A single tryptophan lies on a strand of the binding site in CEN-like protein 2, from Pentapetalae, amid phenylalanines and aliphatic side chains. The binder is a nanobody, and both chains are numbered sequentially. All structures and effects here are computed, and none has been confirmed by experiment.

Target: MFFNREISWNFLFIFFLQIMIDPDVPGPSDPYMREHLHWMVTDIPGTTDSTFGKELTSYEIPKPNIGIHRYVFVLFKQKKKHSITTPSSRDHFNTRSFSMQNDLGVPVAAAYFNARRPTAGRKPTYI

Starting nanobody: QVQLQESGGGLVQAGGSLRLSCTVSGRILSTSTMGWFRQAAGKGREFVAAMYWSGSSTYHTDSVKGRFTISKDSAKNTMYLQMNSLKPEDTAVYYCAHVNFIVPFGLEGAYQNWGQGTQVTVSS

This is the structural model for those sequences.
């Protein structure tokens, strides 16, 4: 909980941008299509009682064709609400360039999970 | 570091009710997803219900919809699963799970932190 006793010109609401990417496209041995953008959600509020953020790139289910792919979540702190440009493409997404373009700085958090090609009619196998 | 502890499991007759609790130690971010999974003996772990910690978004798998309700108490850092109209096929070890990211609710692999589980046994 934040309280500002002496200077209250700015009470800043904290907002986050989250992305989900696959850096291992088309496969981990030769990822020449790196990165694939699977999901982007902006304006995620910093408090637990706020409205959920805005989806700029809709969620795309992992569909790894070759080998085991990492699916990476990256969280950035936004400098202000409504500050993120919509990506023009999911393919050849460059997280570093996007961060610089939108003034996001370094990620505040990242995590990943591994998945491989699903058996027909089944969800991806998590490893 | 987030650590999870389930409680409230036990033995109950079919048609009965239980409320599971998942107490979270450490900071829960507004970007967090919390979920319940269960694993019956000899079976894979399956998704039951989940919620985003911020706002009111929840989801329940079809087999429990209308019978189970996920909820939270943010002041207590606690997530709940109210289980009504219990059936023998609900017998399983129930796990709470957490990740500091918004994830699709049923995406088991994305959950990074797991409790040790609590046994729920429903007798006929």
């Amino acid at each position: 909980m934040f309280f500002n006793r002496e200077i209250s010109w700015n009470f800043l609401f904290i907002f986050f941008l989250q992305i989900m990417i696959d850096p291992d496209v088309p496969g981990p041995s030769d990822p020449y299509m790196r990165e694939h953008l699977h999901w982007m959600v902006t304006d995620i509020p910093g408090t637990t009682d706020s409205t959920f953020g805005k989806e700029l790139t809709s969620y795309e289910i992992p569909k790894p064709n070759i080998g085991i792919h990492r699916y990476v979540f990256v969280l950035f702190k936004q400098k202000k609400k409504h500050s993120i440009t919509t990506p023009s493409s999911r393919d050849h997404f460059n997280t570093r360039s996007f961060s610089m373009q939108n003034d996001l700085g370094v990620p505040v958090a990242a995590a990943y999970f591994n998945a491989r090609r699903p058996t027909a009619g089944r969800k991806p196998t998590y490893i | 570091q987030v650590q999870l502890q389930e409680s409230g499991g036990g033995l109950v007759q079919a048609g009965g009710s239980l409320r599971l609790s998942c107490t979270v130690s450490g900071r829960i971010l507004s970007t967090s997803t919390m979920g319940w999974f269960r694993q019956a003996a000899g079976k894979g772990r399956e998704f039951v219900a989940a919620m985003y910690w911020s706002g009111s978004s929840t989801y329940h798998t079809d087999s429990v919809k209308g019978r189970f309700t996920i909820s939270k108490d943010s002041a207590k850092n606690t997530m709940y699963l109210q289980m009504n109209s219990l059936k023998p096929e609900d017998t399983a070890v129930y796990y709470c799970a957490h990740v500091n990211f918004i994830v699709p609710f049923g995406l088991e692999g994305a959950y990074q932190n797991w409790g040790q589980g609590t046994q729920v046994t429903v007798s006929s």

Every mutation is made in the nanobody and judged against the baseline, the best design so far.

## Design 1

Problem: P104 in CDR3 rests against target W39 and Y59. What does P104->Y do?

Solution: Predicted binding is greatly reduced. The tyrosine keeps both partners and adds target P124, so lost contacts are not the explanation. Proline's rigidity may help shape the loop.

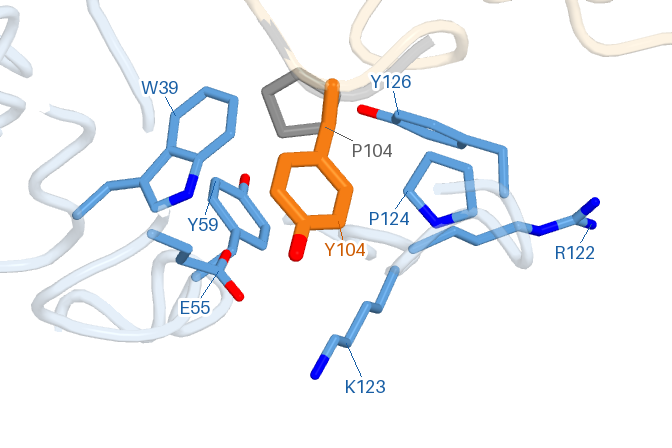
P104->Y near target W39, Y59 and P124, with the old side chain gray, the new one orange and target residues blue. Here and below, any dashes link polar atoms that lie close in one sampled model; the text counts only contacts that most of the models share.

## Design 2

Problem: Y52 in CDR2 touches target F52, while F101 in CDR3 lies against target Q18, F73, V74, L75 and A109 to A111. How do Y52->V and F101->W fare?

Solution: The calculation strongly disfavors them and finds no reliable binding arrangement. Tryptophan may be too large, or valine too small, but the effects cannot be separated.

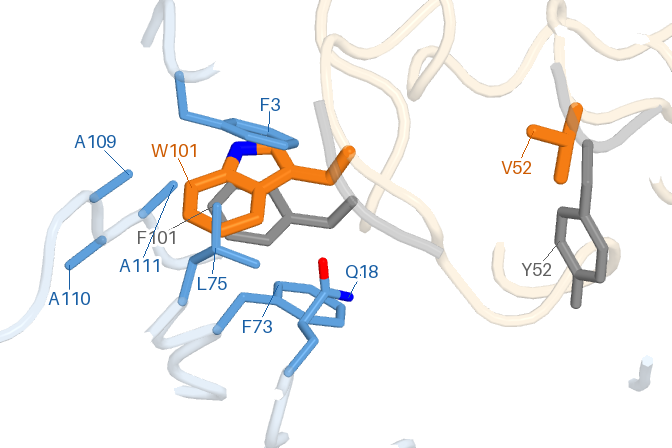
F101->W and Y52->V, with target Q18, F73, L75 and A109 to A111.

## Design 3

Problem: Beside binder Y52 and its contact with target F52, G55 makes a backbone hydrogen bond to target S50. What follows from Y52->F with G55->L?

Solution: Predicted binding is reduced. The phenylalanine still meets target F52, but the leucine trades the hydrogen bond for contact with target T51 and F52. Glycine may allow a closer backbone approach.

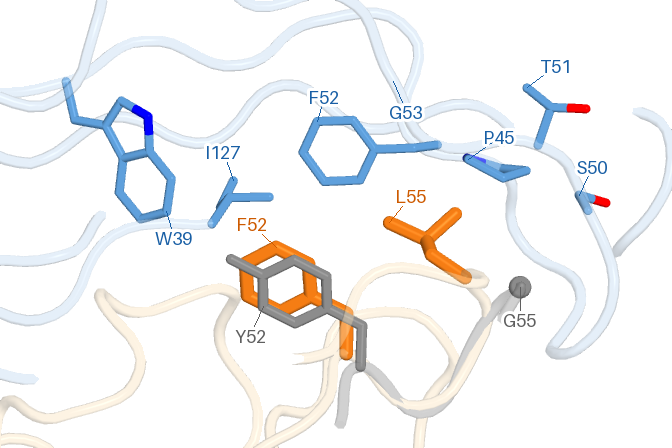
G55->L and Y52->F beside target S50, T51 and F52.

## Design 4

Problem: S57 in CDR2 has no consistent partner, and G109 in CDR3 only grazes target F113 and Y126. What do S57->R and G109->E bring?

Solution: Predicted binding is improved, and this becomes the baseline. Binder R57 lies against target F52, while E109 meets target F113 and forms a salt bridge with R122. Binder Y59 and F105 also engage target Y126. The longer, charged side chains probably reach surface that was unused, though neither is tested alone.

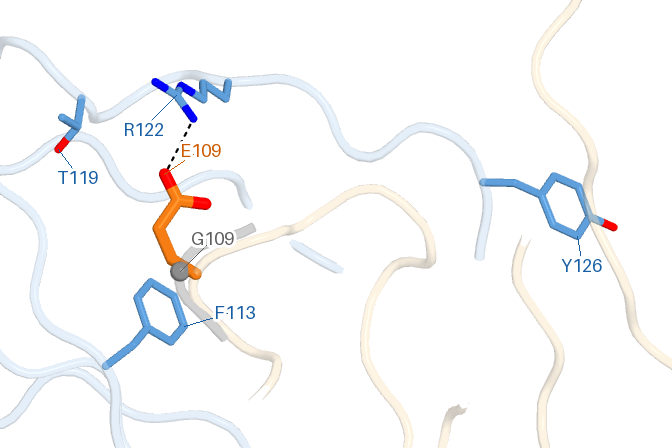
G109->E with target F113, R122 and Y126.

## Design 5

Problem: In CDR2, S54 hydrogen-bonds to the backbone of target T47, and Y59 touches target T125 and Y126. How do S54->D and Y59->S compare?

Solution: Predicted binding is essentially unchanged, and the baseline stays. Binder D54 bonds backbone to backbone with target D49, and S59 has no lasting partner. Binder S56 gains target F52, while the E109 salt bridge and S30's hydrogen bond disappear. Gains and losses may cancel.

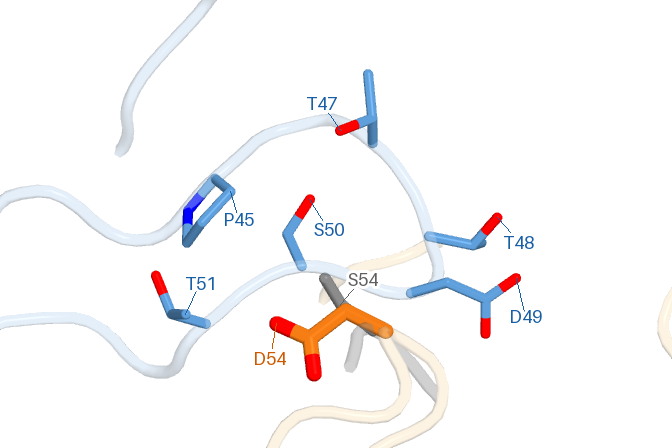
S54->D beside the target loop from T47 to T51.

## Design 6

Problem: I102 in CDR3 touches target W39 and F52 and hydrogen-bonds to target Q18 through its backbone. Binder E109 contacts target F113 and R122. What happens with I102->M and E109->W?

Solution: The pair is disfavored by the calculation. Methionine keeps the old contacts and adds target V41 and I44. Tryptophan retains target F113 but cannot form the salt bridge, a loss that may outweigh the extra packing.

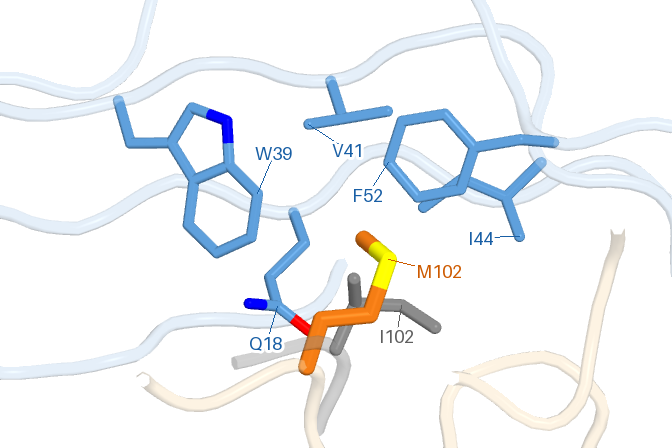
I102->M among target Q18, W39, V41, I44 and F52.

## Design 7

Problem: In CDR3, F101 occupies the patch around target F73 and L75, F105 contacts and hydrogen-bonds to target Y126, and E109 pairs with target R122. What comes of F101->Y, F105->L and E109->D?

Solution: Predicted binding is sharply reduced. The tyrosine keeps most contacts and bonds to the backbone of target A110. However, the leucine only brushes target Y126, and the aspartate loses the salt bridge, perhaps being too short. Even conservative substitutions can be costly together.

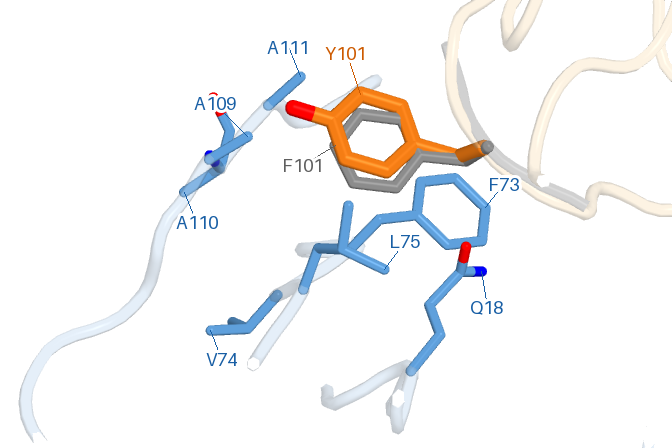
F101->Y with target F73, L75 and A110.

## Design 8

Problem: T31 in CDR1 touches target F16 and L75, binder Y52 touches target F52 and I127, and binder F101 sits in its hydrophobic patch. How do T31->S, Y52->W and F101->L fare?

Solution: The calculation disfavors them. The tryptophan adds target W39, but the serine loses target F16 and the leucine loses target V74 and A109. The E109 salt bridge also goes. The smaller side chains probably fill their places less well.

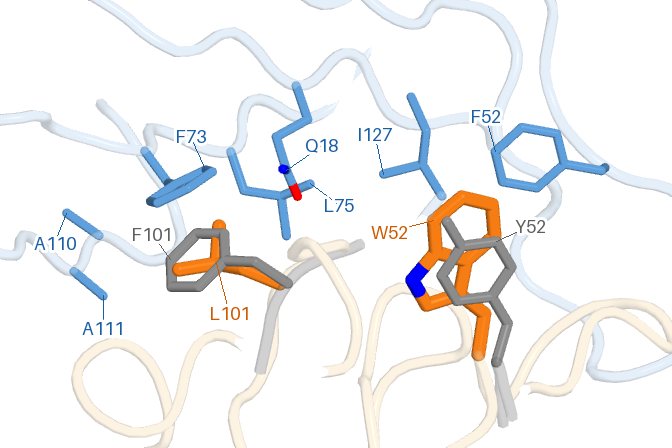
F101->L and Y52->W, with target F52, F73, L75 and I127.

## Design 9

Problem: Binder I102 sits against target W39 and F52, its backbone bonded to target Q18. Does I102->L make a difference?

Solution: Predicted binding is improved, giving a new baseline. Leucine keeps those interactions and adds packing with target Q18, V41 and I44, while binder S54 gains a hydrogen bond to target D49. Branching farther from the backbone seems to suit this hydrophobic surface better.

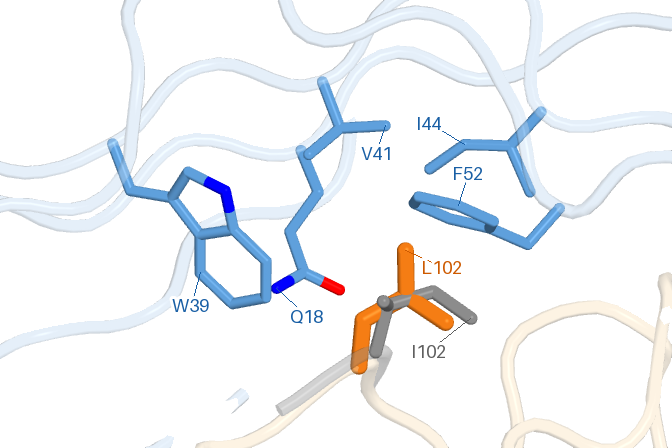
I102->L with target Q18, W39, V41, I44 and F52.

## Design 10

Problem: Binder R57 touches target F52 and now forms a salt bridge with target E55. In CDR3, N100 has no regular partner, and F101 spans the patch from target Q18 to A111. What do R57->K, N100->H and F101->P do?

Solution: They are heavily disfavored by the calculation. The histidine reaches target A109, but the proline retains only target Q18 and F73, and the lysine loses the salt bridge. CDR2's hydrogen bonds also rearrange. Leaving much of the patch uncovered is a plausible cause.

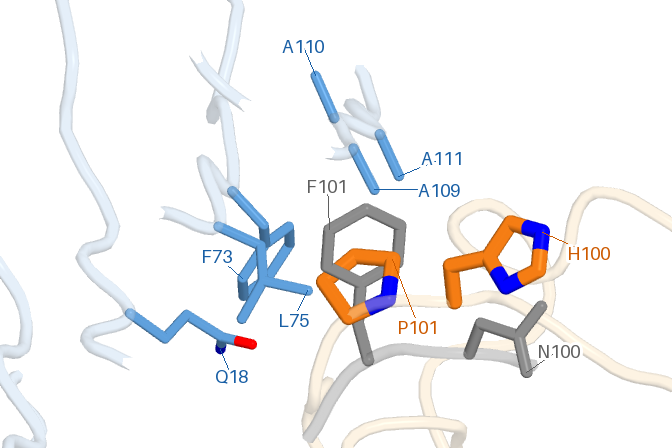
F101->P and N100->H near target Q18, F73 and A109.

## Design 11

Problem: S30 in CDR1 bonds to the backbone of target P45 and touches target T47. Binder Y59 rests on target Y126, which G106 in CDR3 skims. What results from S30->G, Y59->T and G106->A?

Solution: The calculation favors this design, which becomes the baseline. G30 makes a backbone hydrogen bond with target G46, whereas T59 and A106 contribute little direct contact. Binder T31, W53 and S54 gain target I44, T48 and P45, respectively, suggesting a closer fit along that loop.

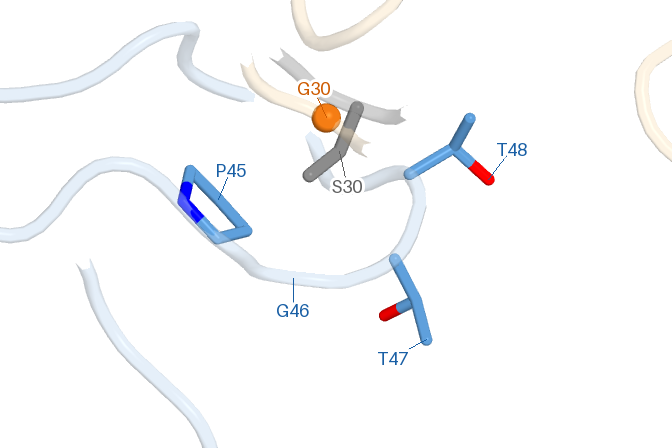
S30->G beside target P45, G46, T47 and T48.

## Design 12

Problem: Binder G55 bonds backbone to backbone with target D49. In CDR3, N100 grazes target L75 and L107 rests on target F113. What is the effect of G55->D, N100->A and L107->F?

Solution: Predicted binding is much reduced. The phenylalanine keeps target F113, and the alanine has no stable partner. The aspartate touches target F52 but loses the backbone bond, and binder S54's hydrogen bonds and R57's salt bridge vanish too. As in design 3, a side chain at position 55 may disturb CDR2's fit.

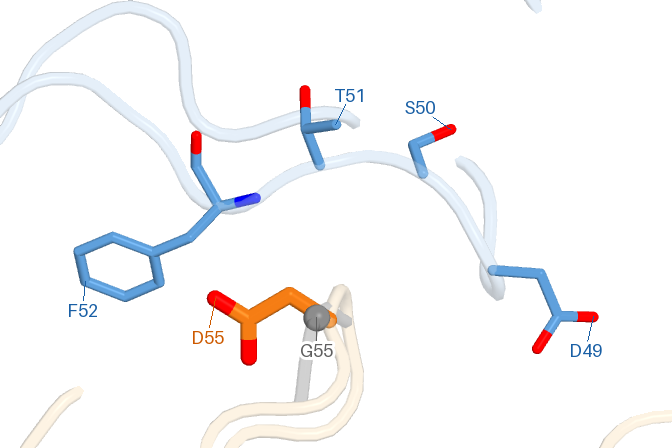
G55->D beside target D49, S50, T51 and F52.

## Design 13

Problem: R27 in CDR1 makes only a glancing contact with target F11. How does R27->I fare?

Solution: It is strongly disfavored by the calculation. The isoleucine has no consistent partner, binder W53 loses target T48, and binder S54 loses its bond to target D49. Local contacts do not explain so large an effect; the arginine may support the loop's conformation.

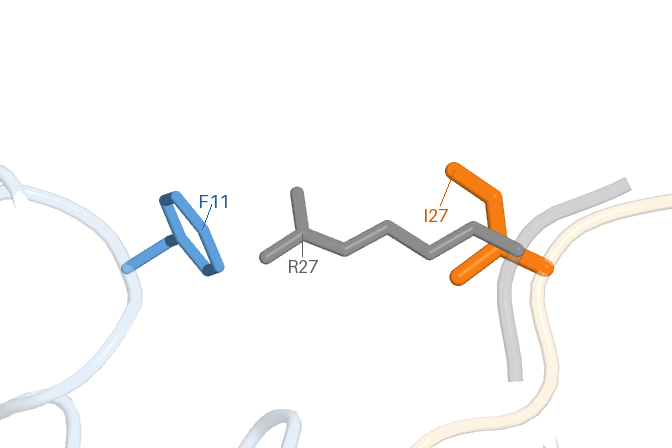
R27->I near target F11.

## Design 14

Problem: Binder G30 shares a backbone hydrogen bond with target G46. What does the reversion G30->S do?

Solution: Predicted binding is reduced. Serine recovers target P45 and T47, but the contacts that binder T31, W53 and S54 gained in design 11 disappear. This isolates a benefit of glycine, which probably lets the loops settle closer together.

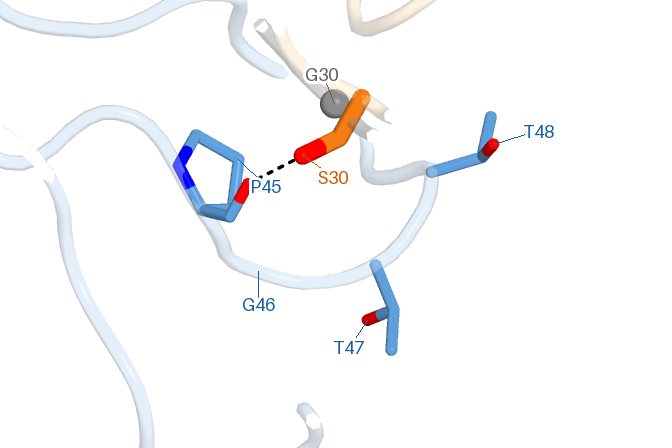
G30->S against target P45, G46 and T47.

## Design 15

Problem: Binder T31 touches target F16, I44 and L75. Binder R57 engages target F52 and E55, and L107 meets target F113. What follows from T31->W, R57->M and L107->Y?

Solution: Predicted binding is greatly reduced. The nanobody shifts position, the tryptophan exchanges target I44 for G46, and binder G30 loses its hydrogen bond. The methionine and tyrosine keep their aromatic partners, but the salt bridge to target E55 is gone. Bulk at position 31 may force the shift.

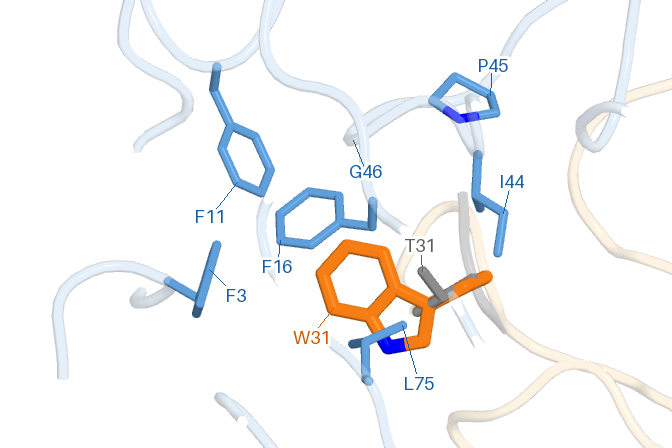
T31->W among target F16, I44, G46 and L75.

## The resulting nanobody

Design 11 is the overall best, carrying S30->G, S57->R, Y59->T, I102->L, G106->A and G109->E. Its modelled interface is confident, and predicted binding is greatly improved over the start.

Final nanobody: QVQLQESGGGLVQAGGSLRLSCTVSGRILGTSTMGWFRQAAGKGREFVAAMYWSGSRTTHTDSVKGRFTISKDSAKNTMYLQMNSLKPEDTAVYYCAHVNFLVPFALEEAYQNWGQGTQVTVSS

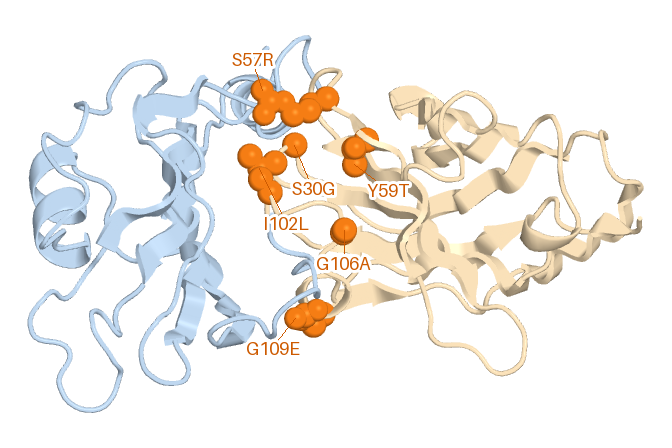
The final complex, with the target pale blue, the binder pale orange and side chains that differ from the start as orange spheres.

## What this target wants

The predictions favor a hydrophobic CDR3 fitted to the target's strands. Binder F101 covers target F73, L75 and A109 to A111, and L102 meets target W39, V41, I44 and F52 while bonding to Q18. Binder V103, P104 and L107 extend this surface across target F73, Y59 and F113. Every design replacing F101 is disfavored, though always alongside other mutations.

Along the target loop from P45 to T51, the calculation prefers small residues and backbone hydrogen bonds, as supplied by binder G30, S54 and G55, with a modest T31 nearby. At the edges it favors binder R57 beside target F52 and E55, and E109 near target R122, although the latter salt bridge is not a firm feature of the final model.

The predictions argue against tyrosine at binder position 104, isoleucine at 27 and, less certainly, bulk at 31 or 55. Added contacts appear to help only when the loops keep their fit.